The target is the flagellar protein FliJ from Planctomycetota, possibly a single domain of it.

Target sequence: MSVLSPWLATLQHVREYRRDAALRSLAQSIQAATKIRDTADEVATTLSGLGKAQKASDHVRRLDTERLRQVCLERDRLQSILTDLRRQLIAAEKLVRQTQETAAAKHVEAEVLRRLQDRLDSTIRQAQRRQEEQTPAETFASLCNGRHPG

Starting nanobody, numbered sequentially along the chain: QVQLQESGGGLVQAGGSLRLSCAASGHTFRIKIVGWFRQAPGKEREFVGAINTRDGTTSYADSVKDRFTISRDNAKNTVYLEMNNLKPEDTAVYYCAARNFSGVDVSNQGYYVYWGQGTQVTVSS

Here is the predicted structure of the unmutated complex.
Amino acid sequence: MSVLSPWLATLQHVREYRRDAALRSLAQSIQAATKIRDTADEVATTLSGLGKAQKASDHVRRLDTERLRQVCLERDRLQSILTDLRRQLIAAEKLVRQTQETAAAKHVEAEVLRRLQDRLDSTIRQAQRRQEEQTPAETFASLCNGRHPG
Amino acid sequence: QVQLQESGGGLVQAGGSLRLSCAASGHTFRIKIVGWFRQAPGKEREFVGAINTRDGTTSYADSVKDRFTISRDNAKNTVYLEMNNLKPEDTAVYYCAARNFSGVDVSNQGYYVYWGQGTQVTVSS
């Protein structure tokens, strides 16, 4: 085992930890954006239903001035909330893109090191296999004819 | 499409208790959050607490969290604010408010669509 092997294992653990932390941040940002989007959709649906109910009421009865004022206030408040939620969604979607970029970068960092470790392990195994093919454990009889084991 | 009516206000001695009710009528199945707010004379309206009507989750302003409890009775479409160990600084008009969405700040009064008329609570020393 080389002097570098425990050090490389430590570095790989650090990179995997950072990758996993970035993936958690990404998941949190997606969850936040989804919650805002779903809430905005709920408000938009309420606004649509309010308009349909008011049209039906207008056809079958006289409008009360005070009732109309209350419906207009309700509609205006819902629209203001929807506008604010849509503004928040733009910011939340920007954060998702930022956390996506970070997670991708941390994934590449961990993957590059994993592939280096695989190549190093493969090289060590090839060297060990060559020594075992020349090792006297199975060729002891031929080494007794020749000379020194390697 | 939703009407809210507070009741249960009145005069109480310091250290006493009072329970306010917020009765909802109309399209009550749409209500997801009910919040309580209060406004003392000459002050801005402030958040007291809120309840999610579907899962019962509550939150409270720091000034009241050990003394006030919000509960619900879905069968009666009513939310309660139980106020204990009342202080003179709790004197205010108390409003209930409601909205049909969750997932964003419950303490921001601008996110509440439906409002009651308010009920006066006066705490005397």

All structures and binding outcomes here are computed predictions, with no measurements behind them.

The first candidate makes F101N in the binder's CDR3, where the phenylalanine rests against the target's T39, V43 and I81. The predicted effect on affinity is strongly detrimental, and the starting design remains the template. No reliable pose emerges, probably because a small polar amide cannot cover this largely hydrophobic patch.

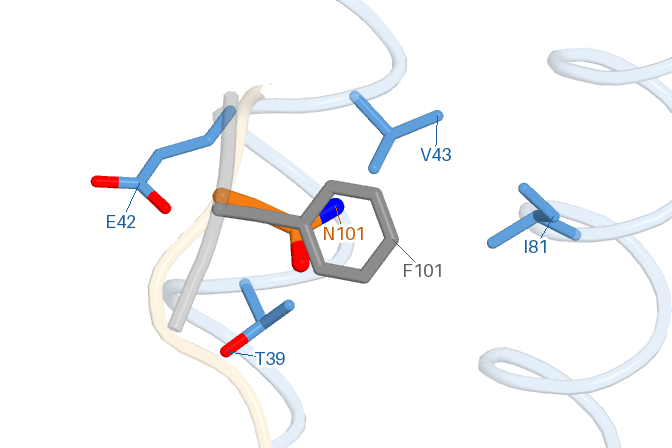
F101N laid onto the earlier pose near target T39, V43 and I81, with the old side chain gray, the new one orange and target residues blue. Each close-up shows one of several predicted models, with close polar atoms joined by dashes; the text counts only contacts that most of the models share.

I33V shortens a CDR1 residue that has no stable contact with the target. With it in place, the binder is expected to bind about the same, so the template stays. The valine makes no steady contact either, although binder V113 now meets target R77.

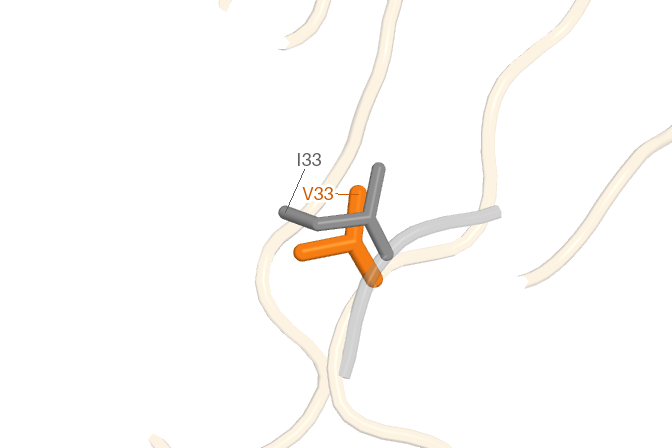
I33V, with no target residue near enough to draw.

F101L and Y111R come together in CDR3. F101 covers target T39, V43 and I81, while Y111 lies on I81 and hydrogen-bonds to D84 and Q88. The variant is predicted to engage far less strongly than the template and is dropped. It has no dependable pose. Losing both rings may remove too much contact surface, though their separate costs are unknown.

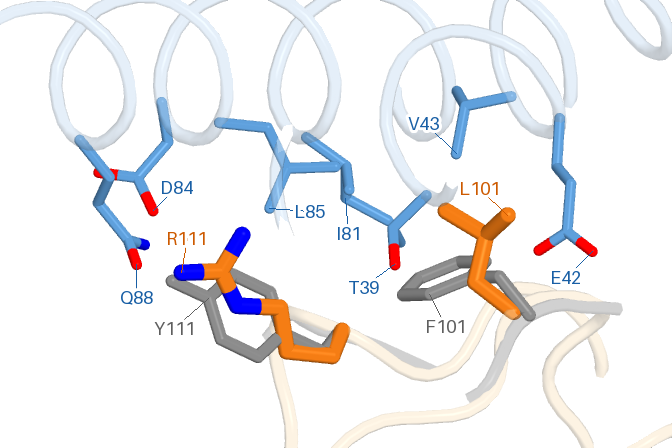
F101L and Y111R laid onto the earlier pose near target V43, I81, D84 and Q88.

Y114R replaces a CDR3 tyrosine that touches and hydrogen-bonds to target E74. Predicted engagement intensifies, and this candidate becomes the template. The arginine only grazes target Q70 and E74, but the loop resettles. Binder N100 shifts its hydrogen bond from T46 to E74, S102 shifts its backbone bond from T39 to E42, F101 reaches L78, and V104 leaves L85. The gain may come from this rearrangement and from a positive charge near the glutamate.

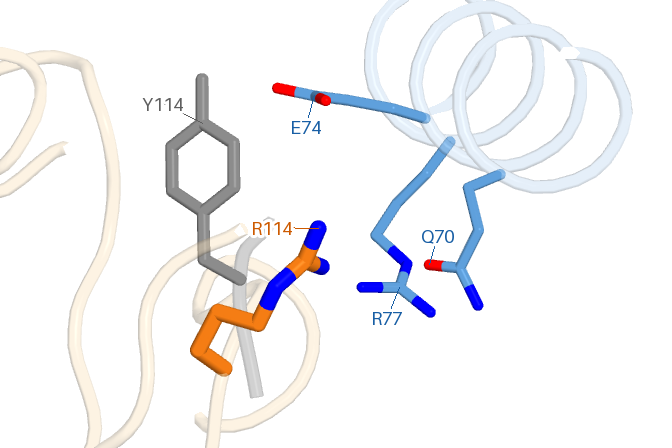
Y114R beside target Q70, E74 and R77.

Y111I replaces the tyrosine that now lies against target I81 and L85 and hydrogen-bonds to D84 and Q88. The computed effect on affinity is severely detrimental, and the template stands. The binder finds no credible pose. Hydrophobicity alone seems insufficient here, since isoleucine lacks the ring's reach and its hydroxyl.

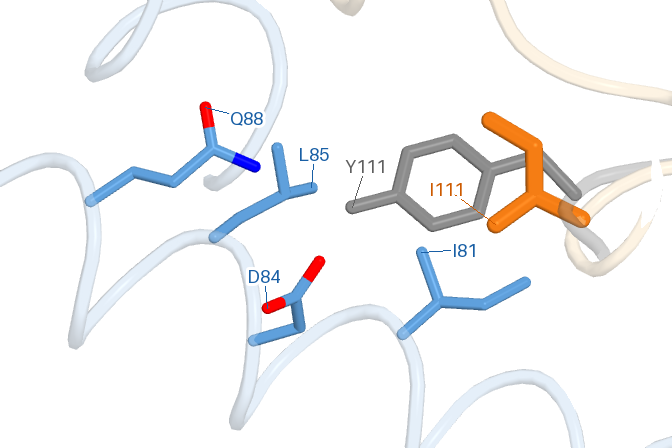
Y111I laid onto the earlier pose near target I81, D84, L85 and Q88.

The next candidate pairs N100Q with G103L in CDR3. N100 hydrogen-bonds to target E74, and G103 brushes T39. The modelled binder binds much worse and is set aside. Its placement is unresolved. A longer amide could be misplaced, or leucine could crowd a turn that needs glycine.

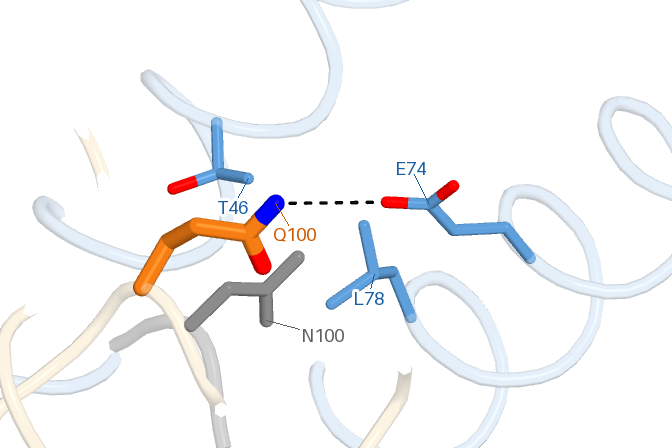
N100Q near target T46, E74 and L78.

F101Y and S102Y alter neighbors in CDR3. F101 contacts target T39, E42, V43, L78 and I81, and S102 bonds to E42 through backbone and side chain. The variant is predicted to engage less strongly, so neither is kept. Y101 retains the ring's contacts, while Y102 leans on E42 and keeps only the backbone bond. Binder K32 loses its salt bridge to E42 and V104 loses I36, although R114 gains a bond to Q70. Disturbed pairing around E42 is a plausible cause.

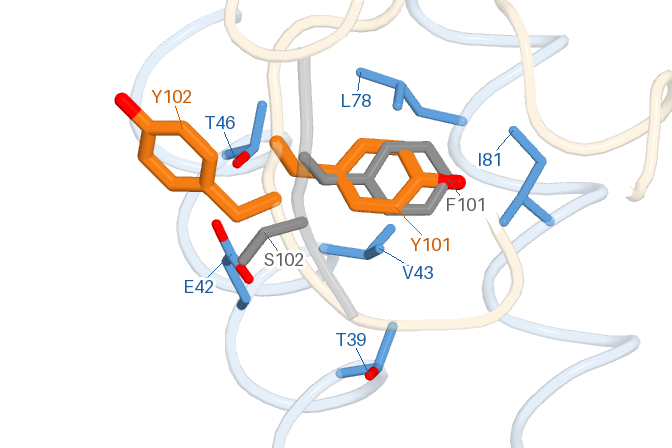
F101Y and S102Y among target T39, E42, V43, L78 and I81.

S102D and R114V replace the serine bonded to target E42 and the arginine at the fringe of Q70 and E74. Predicted engagement fades sharply, leaving the template unchanged. D102 bonds through its backbone to T39 instead, and V114 hardly meets E74. Binder N100 returns to T46, and F101 loses L78. Adding a negative charge and removing a positive one probably both suit these glutamates poorly.

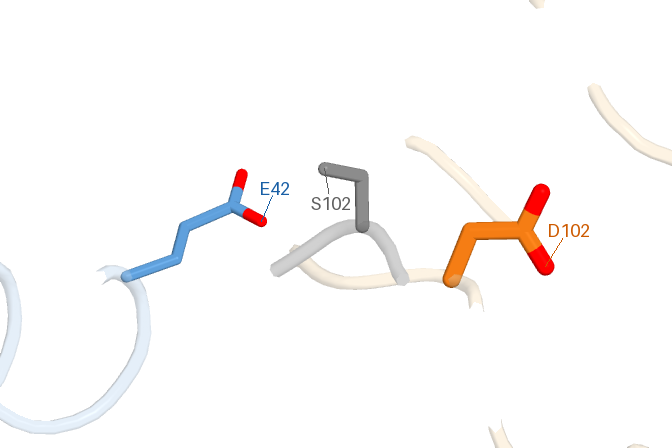
S102D beside target E42.

V104T changes a CDR3 valine that nestles against target K35, I36 and T39, with a backbone bond to T39. The expected effect on affinity is strongly detrimental, and valine stays. Threonine keeps the backbone bond but loses the packing, and binder D105 loses its bond to Q88. Because the two side chains are similar in shape, the site appears to need a nonpolar one.

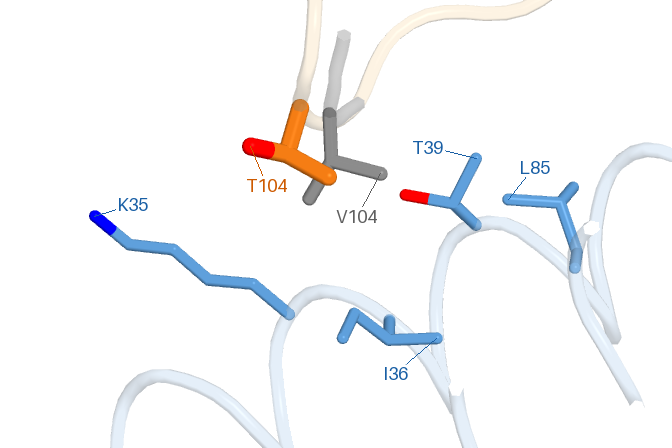
V104T near target K35, I36, T39 and L85.

V104I and V113L enlarge two CDR3 valines, the first against target K35, I36 and T39, the second against R77. With both in place, the binder is predicted to bind better, and it becomes the template. I104 keeps the valine's contacts and adds L85. L113 spreads over E74, R77 and L78 and forms a backbone bond to R77. Each plausibly fills spare room, though the credit cannot be divided.

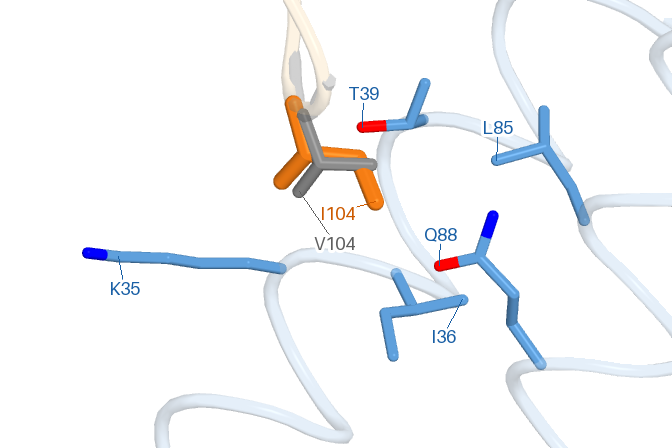
V104I near target K35, I36, T39 and L85.

G110I and L113Y add bulk in CDR3, where G110 skims target I81 and L113 covers E74, R77 and L78. The variant is computed to engage far less strongly and is discarded. The binder adopts a different pose, with I110 on target Q70 and V71 and Y113 on A53 and A56. The original site may be unable to accommodate one or both.

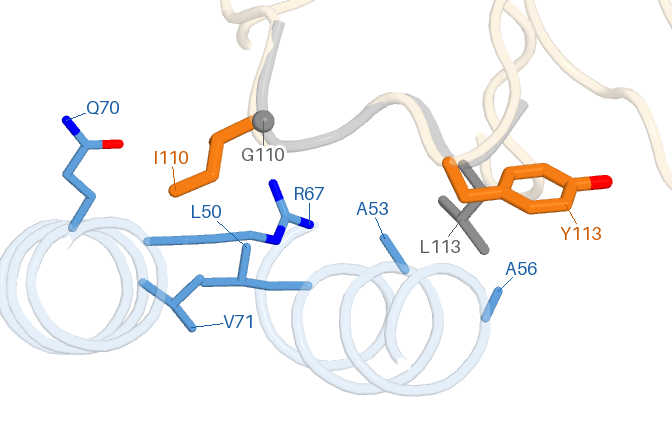
G110I and L113Y near target A53, A56, Q70 and V71, with the old binder laid onto the new pose.

F29D in CDR1 accompanies G103L. The old residues make only glancing contact, F29 with target E74 and G103 with T39. Predicted engagement falls steeply, and the template holds. No trustworthy pose results. Both candidates carrying G103L end this way, which casts suspicion on the leucine, but an aspartate near E74 could also be repelled.

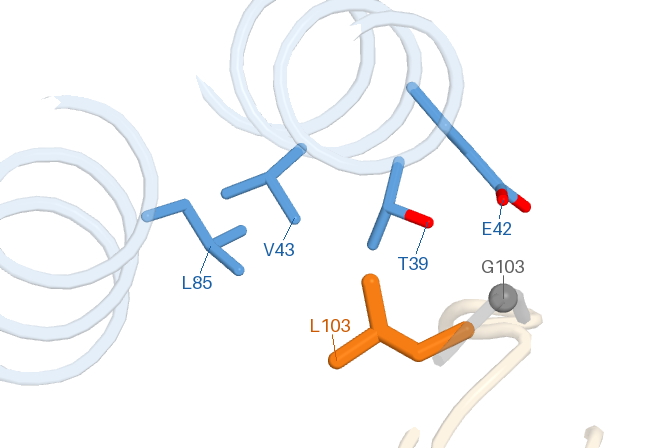
G103L near target T39, E42, V43 and L85.

F29Q is combined with Y111M. F29 grazes target E74, while Y111 contacts I81, D84 and L85 and hydrogen-bonds to D84 and Q88. The predicted effect on affinity is detrimental, and neither is retained. Q29 has no lasting contact. M111 still lies on I81 and L85 but lacks the hydrogen bonds, which likely explains the loss.

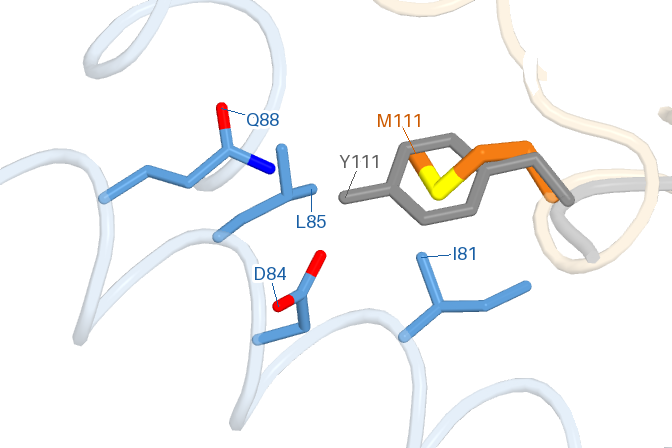
Y111M near target I81, D84, L85 and Q88.

N100P and D105G replace CDR3 residues that hydrogen-bond to target E74 and Q88, respectively. The resulting binder is expected to bind better and takes over as the template. P100 settles against T46 and L78, while G105 has no steady contact. Proline may brace the loop while adding nonpolar contact, and removing the aspartate may ease repulsion from target D84. Neither is tested alone.

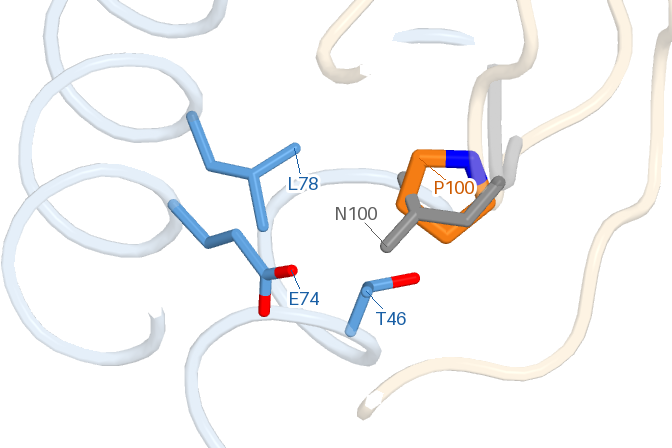
N100P near target T46, E74 and L78.

F29Y and R114N both concern target E74, which in this template touches F29 and forms a salt bridge with R114. The variant is predicted to engage about as strongly as the template, which is kept. Neither new residue holds a contact, suggesting that these interactions are dispensable in this setting.

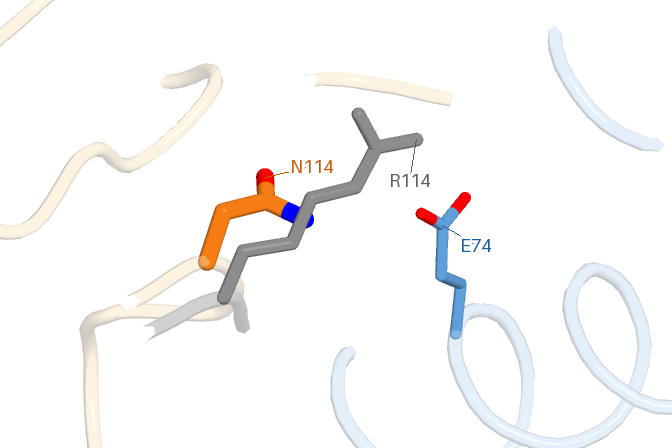
R114N near target E74.

G103P is paired with R114N, replacing the glycine that skims target T39 and the arginine bridged to E74. Modelled engagement weakens greatly, and the pair is rejected. P103 only brushes K35 and T39, and N114 makes no stable contact. Binder I104 loses its backbone bond to T39 as S102 gains one, and R30 bridges to E74 as F29 lets go. Since R114N was tolerated alongside F29Y, a loop distorted by proline is the likelier cause.

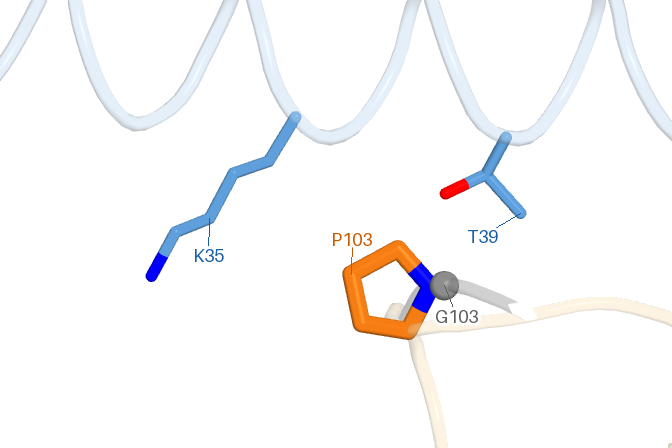
G103P near target K35 and T39.

T28S and I104P change a CDR1 threonine bonded to target E74 and the isoleucine that contacts K35, I36, T39 and L85. The computed effect on affinity is heavily detrimental, so the template remains. S28 loses its bond, and binder L113 slips off E74. P104 touches only K35 and loses the backbone bond to T39. Proline, short in reach and lacking a backbone NH, probably accounts for much of the damage.

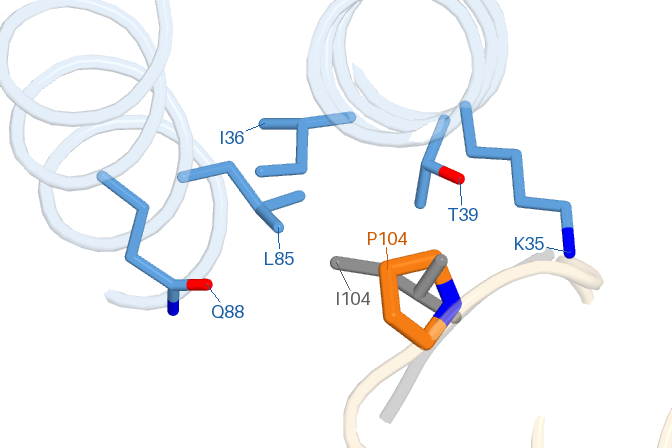
I104P near target K35, I36, T39 and L85.

F29T removes the CDR1 ring lying against target E74. With threonine there, the binder is predicted to bind about the same, and the template is retained. T29 has no steady contact, so the ring apparently contributes little.

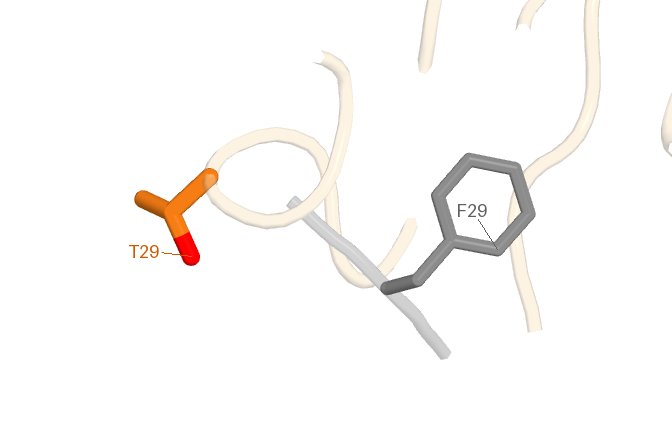
F29T with the old binder laid onto the new pose and no target residue near enough to draw.

The best design overall carries N100P, V104I, D105G, V113L and Y114R. It is predicted to bind far better than the starting nanobody, with a confidently modelled interface.

Final sequence: QVQLQESGGGLVQAGGSLRLSCAASGHTFRIKIVGWFRQAPGKEREFVGAINTRDGTTSYADSVKDRFTISRDNAKNTVYLEMNNLKPEDTAVYYCAARPFSGIGVSNQGYYLRWGQGTQVTVSS

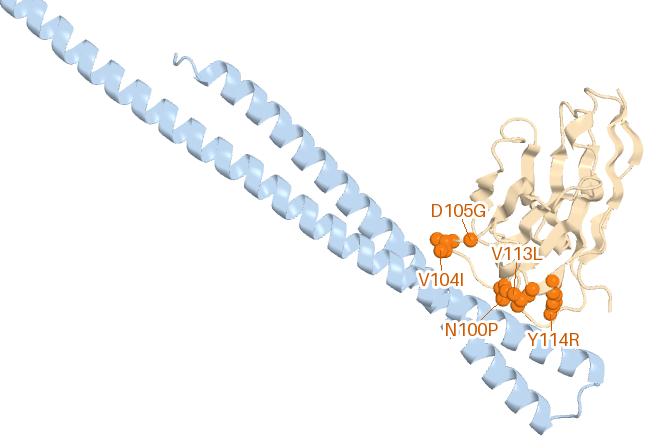
The final complex, with the target pale blue, the binder pale orange and side chains that differ from the start as orange spheres.

The predictions favor a CDR3 that lays nonpolar side chains along the target's helices. Binder position 101 suits phenylalanine over T39, V43, L78 and I81. Position 111 suits tyrosine, which covers I81 and L85 while bonding to D84 and Q88. Position 104 favors a branched hydrophobe such as isoleucine, with its backbone free to bond to T39. Leucine at 113 and proline at 100 add packing around L78, although each arrives with a partner replacement.

Around target E42, the models favor keeping binder K32 and S102. Arginine at 114 improves on tyrosine near E74, though its salt bridge appears optional, and position 29 accepts tyrosine or threonine. The predictions argue against losing the rings at 101 and 111 or putting threonine or proline at 104. On the less direct evidence of paired replacements, they also discourage replacing the glycines at 103 and 110, adding bulk at 102, placing tyrosine at 113, and bringing acidic side chains near the target's E42, E74 or D84.